# Nanobody edits at the helical face of a hemerythrin-like protein

The target was a hemerythrin-like domain-containing protein from Gammaproteobacteria incertae sedis.

Target sequence: MSALTDELKADHAWVLEKLEEVKRKGIVSEDAVETLMSIKNALIGHLQKEDAKLYPVLNKAAESDNRLKNNLKIFAKDMEQITADAIAFFDRYSTTTSDSAFAEDIGALFSRLKRRISTEEKMLYSEYDKVS

Starting nanobody, numbered sequentially along the chain: QVQLQESGGGLVQAGGSLRLSCAVSGSISVFAEMDWYRQAPGKQRELVASLTILGSINYADSVKGRFTITRDNAKNTVYLQMNSLKPEDTAVYYCHAERLLKGALGGDYDYWGQGTQVTVSS

Predicted structure:
Amino acid sequence: MSALTDELKADHAWVLEKLEEVKRKGIVSEDAVETLMSIKNALIGHLQKEDAKLYPVLNKAAESDNRLKNNLKIFAKDMEQITADAIAFFDRYSTTTSDSAFAEDIGALFSRLKRRISTEEKMLYSEYDKVS
Amino acid sequence: QVQLQESGGGLVQAGGSLRLSCAVSGSISVFAEMDWYRQAPGKQRELVASLTILGSINYADSVKGRFTITRDNAKNTVYLQMNSLKPEDTAVYYCHAERLLKGALGGDYDYWGQGTQVTVSS
Repeated sequence: MSALTDELKADHAWVLEKLEEVKRKGIVSEDAVETLMSIKNALIGHLQKEDAKLYPVLNKAAESDNRLKNNLKIFAKDMEQITADAIAFFDRYSTTTSDSAFAEDIGALFSRLKRRISTEEKMLYSEYDKVS
Repeated sequence: QVQLQESGGGLVQAGGSLRLSCAVSGSISVFAEMDWYRQAPGKQRELVASLTILGSINYADSVKGRFTITRDNAKNTVYLQMNSLKPEDTAVYYCHAERLLKGALGGDYDYWGQGTQVTVSS
């Protein structure tokens, strides 16, 4: 509905599409590593956009809504943990490798991000669209 | 509670080298930026080097080409390699970190270490 949440959803679609691309290719070429690093950059920029543009609006709305306030705290803390795990993943695979753990690691990251994104778009972004 | 601990300071002759370390007691990946500052006696604290989570680096003009900031996310440590040291580099060096998520979480946004002394003799 809003321009901000449409932009944020487009970020999510791009990240998931590119993660799936690297999962199919494996981390055996410099092109795949470059794609993985571009995903890292996009994810960090996306989080900073949410922190700067989404959360201030929702936190103001939450001043009179304790349920929203509690949900926002949980969502933000979860996002910090996911971000730390994602950065660890990107740094581990910042060069080409035949590491047998890669397929499992990227699969786990993809599944975790997909679940977070689904909840975020259904709950958090819909709340933003209501108050903006 | 995240803590920053500097090490690697000491006494060194002019022209020498030192490597400072800043160990983080938690995950370094929660910080958008990590920096080195220094404070010489009677002077204000000044930025020496900065490194963002995206890899952007800045140096003070006085150290450019001589100092290198790096990060090891697996060790949760930031380094400052200091080469071609001059007596003017004598100061207490401080590690500083700025949190990635500021608006969403509340609480403290930045953290300081206690500092490590670097003394460059002529």

All structures and binding outcomes here were predicted by computer, and none was measured.

## CDR3 around target D51 and E80

The first mutant, A104L in the binder's CDR3, scored about level with the starting design, which remained the baseline. The alanine had hydrogen-bonded to target D51 through its backbone and rested against target Y55. Leucine kept Y55 and reached target A76 and M79, but lost that hydrogen bond. The extra nonpolar contact may simply have offset the polar loss.

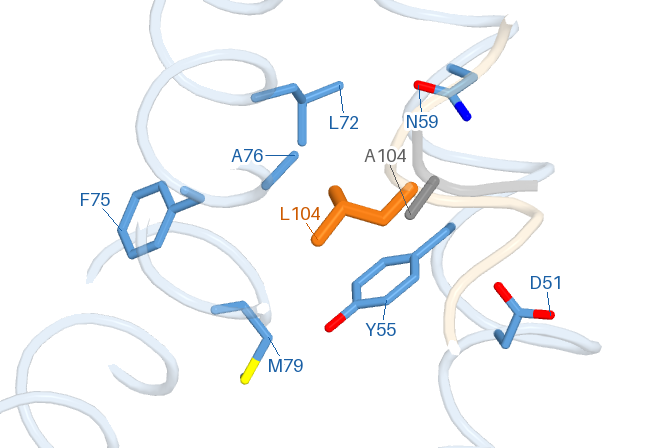
A104L near target D51, Y55, A76 and M79, with the old side chain in gray, the new one in orange and target residues in blue. Throughout, dashed lines are the polar contacts of just the one model drawn; the description keeps to bonds found in a majority of the models.

A104H+L105R ranked far worse than the baseline. It replaced both the alanine beside target Y55 and the leucine lying against target A76 and E80 with larger, polar residues. The prediction could not place this mutant reliably, so there were no new contacts to interpret, and neither edit could be blamed alone.

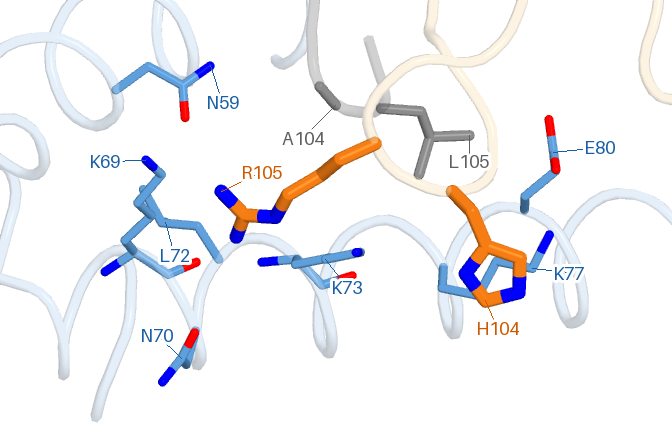
A104H+L105R laid onto the earlier design's pose, near target N59, K73 and E80.

L101I made no real difference to the ranking and was not kept. In CDR3, the leucine had touched target D51, M79 and E80, whereas isoleucine touched M79 and T83. The position apparently tolerated a different branching pattern in a hydrophobic side chain of the same size.

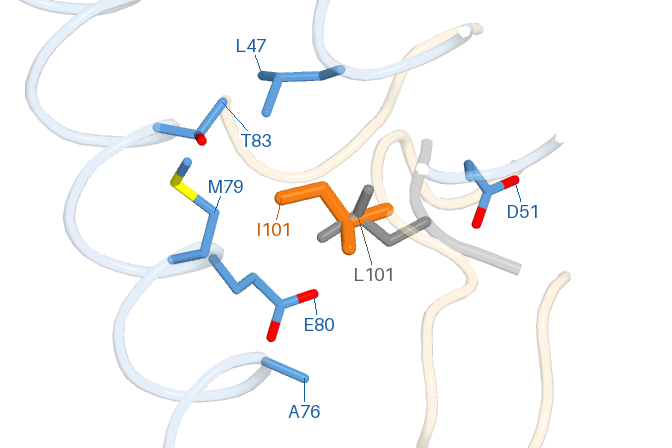
L101I among target D51, M79, E80 and T83.

With L100W, the modelled interface deteriorated sharply. The binder's leucine had sat against target I44 and Q48, and the tryptophan mutant had no dependable binding geometry. An indole ring may have been too bulky for that stretch of helix, although no trustworthy structure was available to show it.

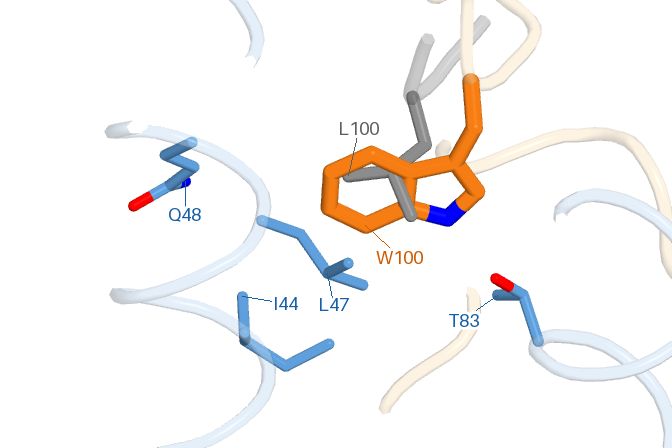
L100W beside target I44, L47, Q48 and T83.

R99E also came out far behind in the prediction. The CDR3 arginine had formed a salt bridge with target E80, and after the charge reversal the binder's placement became uncertain. The likely reason was that a glutamate facing another glutamate turned attraction into repulsion.

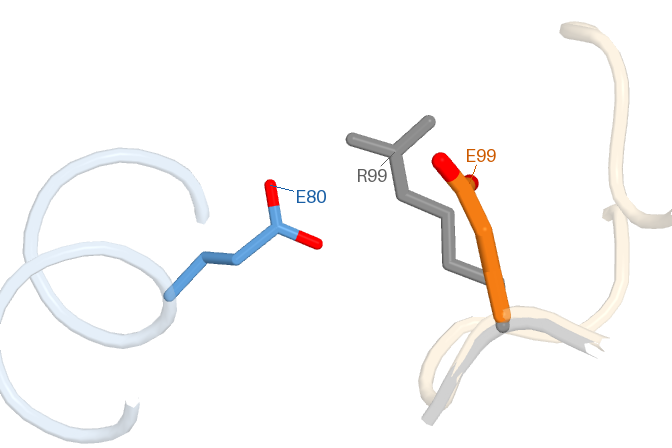
R99E laid onto the earlier design's pose, opposite target E80.

## CDR1 and the tip of CDR3

V30I+F31L+G103R scored above the starting design and became the baseline. In CDR1, residue 30 shifted from target E80 to A84, while residue 31 had no stable contact before or after. At the CDR3 tip, glycine had offered only backbone hydrogen bonds to target D51 and N59. Arginine made salt bridges with target E50 and D51, hydrogen-bonded to the backbone of L47, and lay along Y55 and A76, though it also approached the positive R116.

The rest of the loop adjusted: binder L101 gained target L47, L105 moved to N59, L100 lost Q48, and A104 let go of D51 and Y55. A long cationic side chain seemed well suited to this acidic patch, but the gain belonged to the three edits together.

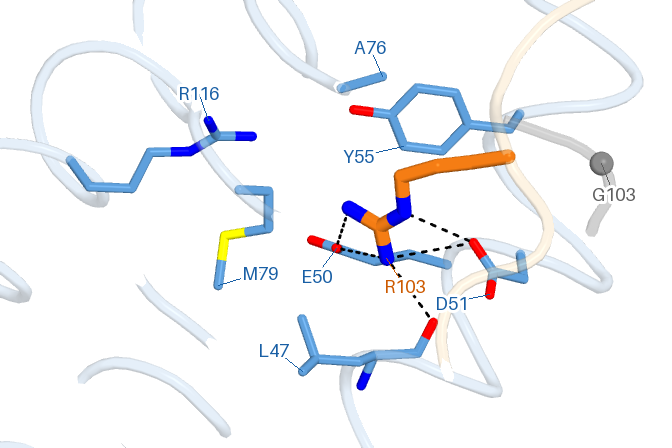
G103R among target L47, E50, D51, Y55 and R116.

L105I ranked about the same as this new baseline and was dropped. Isoleucine preserved the leucine's contact with target N59 and added K69, while binder K102 settled against target D51. Those additional contacts brought no predicted benefit.

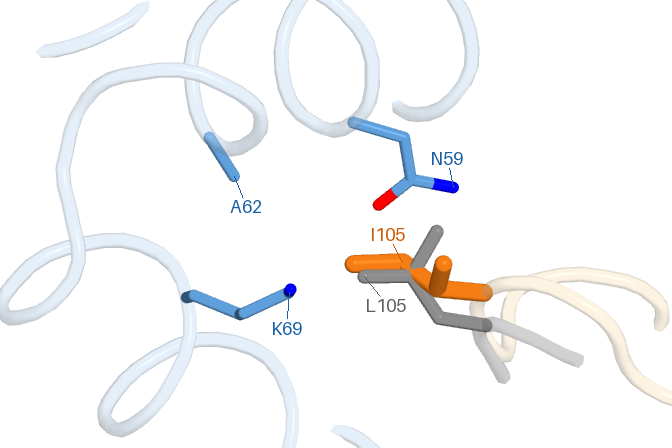
L105I next to target N59 and K69.

## CDR2 and CDR3 from target I44 to D51

The modelled interaction got much weaker with L54H+L100F. In CDR2, histidine touched the same target residues as the leucine had, N41 and I44. Phenylalanine at 100 left target I44 for L47, Q48 and T83. Binder L101 and K102 gained contacts, while I30 lost target A84 and R103 no longer nestled against D51. Crowding at 100 would fit the earlier tryptophan result, but the more polar residue at 54 could also have contributed.

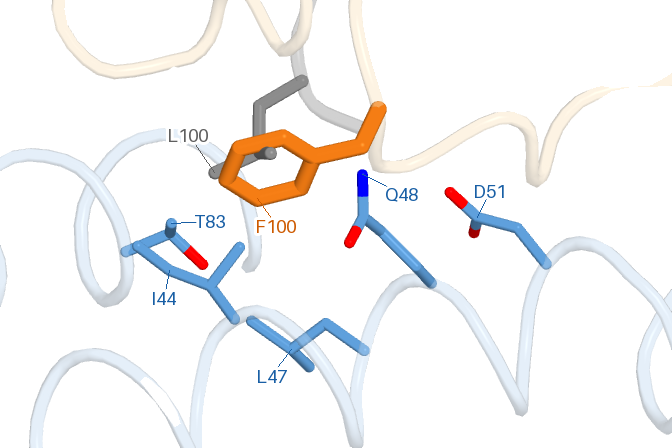
L100F among target I44, L47, Q48 and T83.

L54D scored below the baseline. Where the leucine had covered target N41 and I44, aspartate made no lasting contact. A short, charged side chain prefers water and was probably a poor partner for the exposed isoleucine. Here a single edit supported the value of a nonpolar residue at 54.

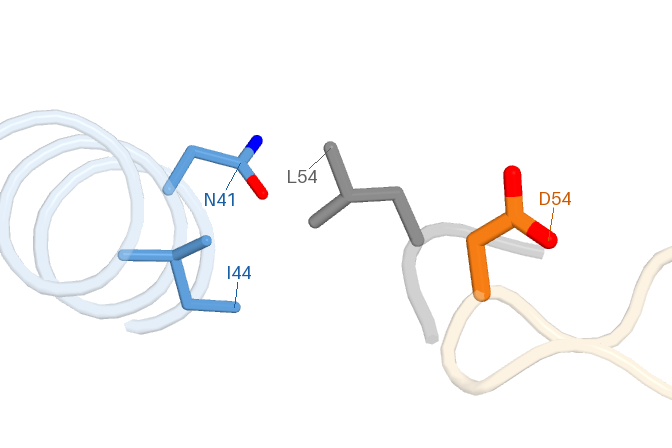
L54D near target N41 and I44.

R103Y came out level in the prediction, so arginine stayed. Tyrosine gave up the salt bridges to target E50 and D51, instead making a backbone hydrogen bond to D51 and leaning on D51, A52 and P56. Binder I30, L100 and L101 picked up target E80, Q48 and D51 respectively, while L101 lost L47 and L105 lost N59. Positive charge was therefore not essential at 103, where a large aromatic residue seemed to compensate with a different fit.

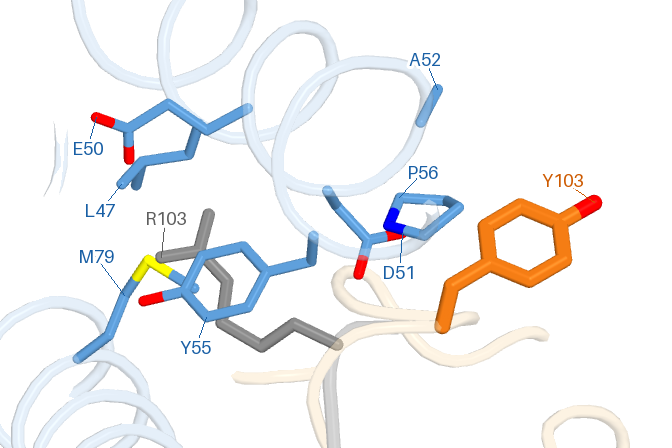
R103Y near target E50, D51, A52 and P56.

S27N+I53K ranked far worse. Residue 27 in CDR1 only grazed target A84 in either form. In CDR2, I53 had bridged target I44 and I87 and made a backbone hydrogen bond to K40, but lysine retained only I87. The binder's framework N73 also lost its hydrogen bond to target D91. A charge on a hydrophobic patch, close to the target's own K40, was the more plausible cause, although it was not tested alone.

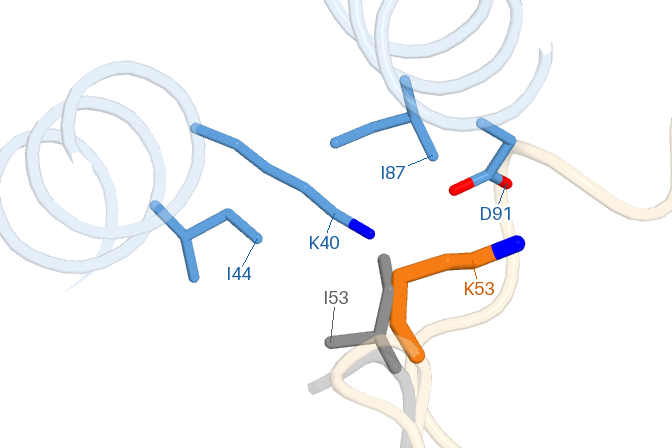
I53K among target K40, I44, I87 and D91.

With S29A+L101A+R103S, the modelled interface deteriorated badly. CDR1 residue 29 went from touching target A84 and I87 to merely brushing I87. Alanine at 101 kept target M79 but lost L47 and E80. Serine at 103 hydrogen-bonded to target D51 and N59, without arginine's salt bridges or its reach to Y55 and A76. Binder L100 gained target L47, and I53 lost its bond to K40. All three side chains shrank, which probably left too much surface uncovered.

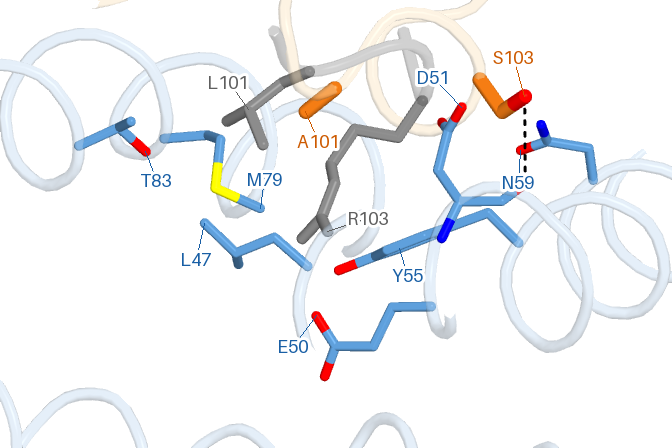
R103S and L101A near target L47, E50, D51, N59 and M79.

L100G+L105V came out well behind in the prediction. The binder's leucines had touched target I44 and N59 respectively, and the mutant gave no credible arrangement of the complex. Glycine removed a side chain and could have loosened CDR3, but its effect could not be separated from that of the valine.

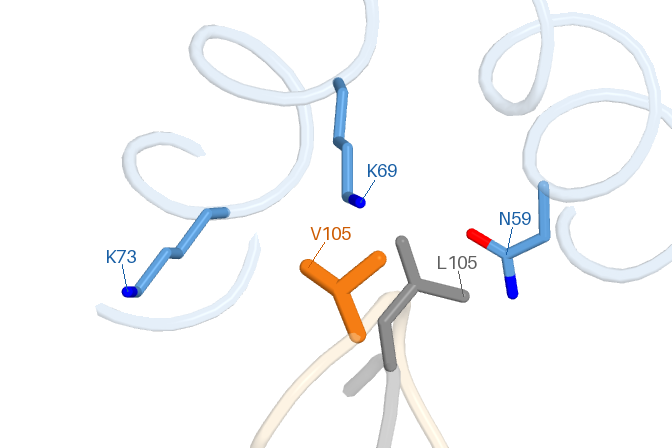
L105V near target N59, K69 and K73.

## The CDR3 contact near target L72 and the CDR2 contact near I87

A104L+L105P ranked better and was carried forward as the baseline. A104 had lacked a stable contact since the arrival of R103, and leucine now reached target L72, K73 and A76. Proline kept the contact with target N59. A104L had been neutral in the starting design, where it lay toward Y55 and M79, so context seemed to matter. The rearranged loop, proline's restricted backbone or both may have directed the leucine to a more useful surface.

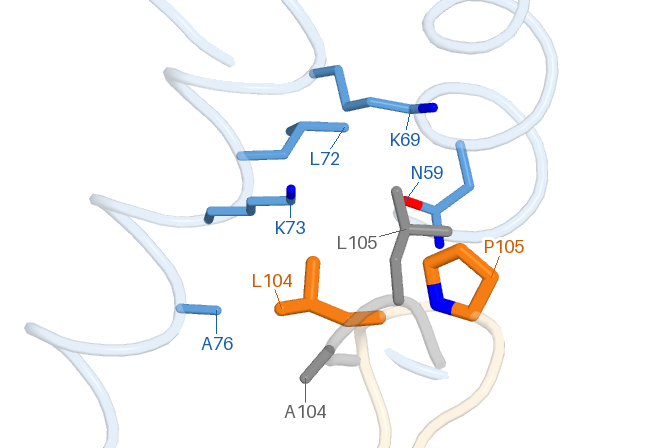
A104L+L105P beside target N59, L72, K73 and A76.

The modelled interface improved again with I53V, which joined the baseline. Valine kept the isoleucine's backbone hydrogen bond to target K40 and its contacts with I44 and I87, while binder I30 moved from target A84 back to E80. These contacts did not explain the gain, though a smaller hydrophobic side chain may have let the binder sit more comfortably.

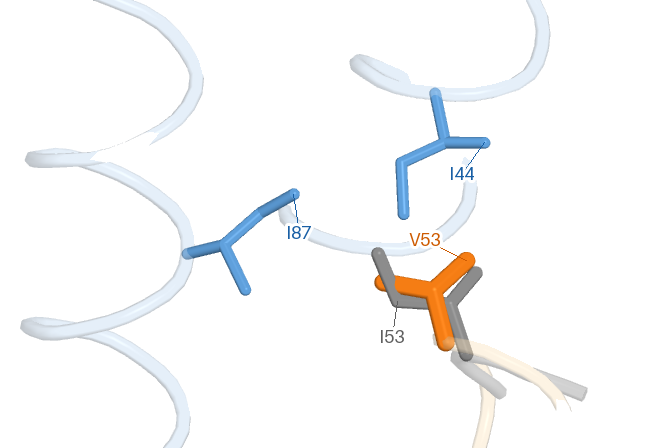
I53V between target I44 and I87.

## CDR3 between target D51 and A76

R103I+P105L scored far below the baseline. Isoleucine touched target D51, Y55 and P56 and made a backbone hydrogen bond to D51, but arginine's salt bridges were gone. Leucine at 105 left target N59 for A76 and E80, and binder L104 swung from target L72 toward Y55 and D51. Binder R99 and L101 both lost target E80, which included losing R99's salt bridge. Since tyrosine had been tolerated at 103, this wider rearrangement seemed a better explanation than lost charge alone.

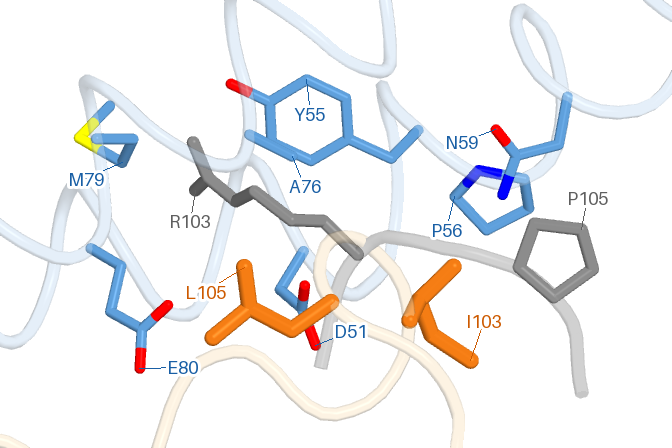
R103I+P105L near target D51, Y55, P56, A76 and E80.

I30Y+R103D+P105T made the modelled interaction much weaker. Tyrosine in CDR1 kept target E80 and added A84. Aspartate at 103 made backbone hydrogen bonds to target D51 and N59 but put a negative charge beside D51, and threonine at 105 left N59 and only skimmed A76 and E80. Despite some new contacts along CDR3, binder L104 lost target L72 and K73, and L101 lost E80. Repulsion and a displaced loop were both plausible causes, with no single edit isolated.

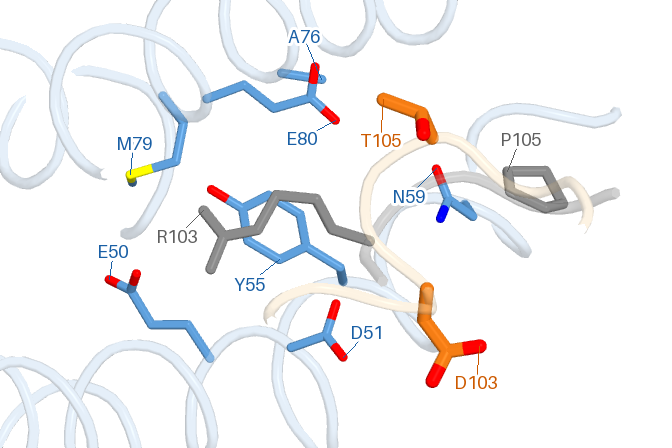
R103D and P105T near target E50, D51, N59, A76 and E80.

L104G ranked worse and was not kept. The leucine's contacts with target L72, K73 and A76 disappeared, leaving glycine in faint contact with N59. This suggested that the leucine was useful in this loop, although glycine's flexibility could have added to the loss.

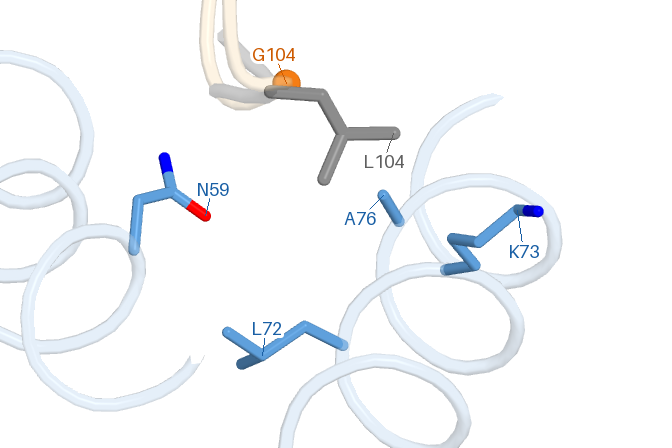
L104G near target N59, L72, K73 and A76.

## The whole interface

The best design carried V30I+F31L+I53V+G103R+A104L+L105P. It ranked far better than the starting nanobody, and its interface was predicted with confidence.

Final sequence: QVQLQESGGGLVQAGGSLRLSCAVSGSISILAEMDWYRQAPGKQRELVASLTVLGSINYADSVKGRFTITRDNAKNTVYLQMNSLKPEDTAVYYCHAERLLKRLPGGDYDYWGQGTQVTVSS

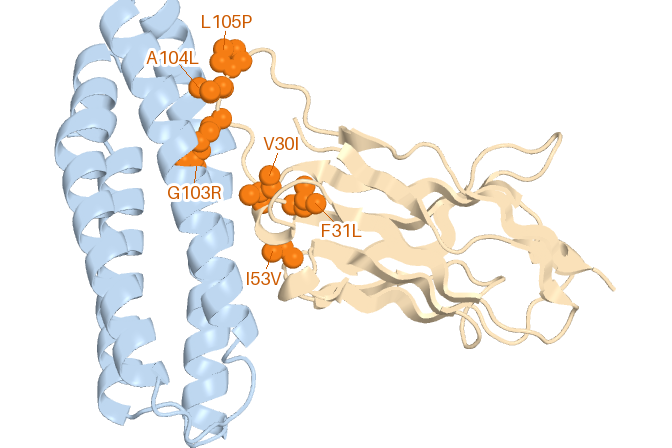
The whole final complex, with the target in pale blue, the binder in pale orange and side chains that differ from the start as orange spheres.

On the CDR2 side, the predictions favored nonpolar residues over target I44 and I87: a compact valine at binder 53 and leucine at 54. Mutants with a charge at either position fell behind. Nearby, binder S29 touched target A84 and I87, I30 touched E80, and framework R71 and N73 engaged D91 through a salt bridge and a hydrogen bond.

In CDR3, they favored arginine at 99 opposite target E80, and leucine or the similarly sized isoleucine at 101 against M79. Leucine was best left at 100, since every mutant with an aromatic residue or glycine there ranked far worse. At 103, they favored arginine reaching target E50 and D51, with tyrosine a comparable alternative where it was tested. Binder K102 added a backbone hydrogen bond to D51. Leucine at 104 against target L72, K73 and A76 did best alongside proline at 105 by N59.

Overall, the predictions favored covering the nonpolar patches on these helices with well-fitting aliphatic side chains. They argued against acidic residues facing target E80 or D51, against shrinking several contact residues at once, and against loop changes that pulled the binder away from target E80 and L72.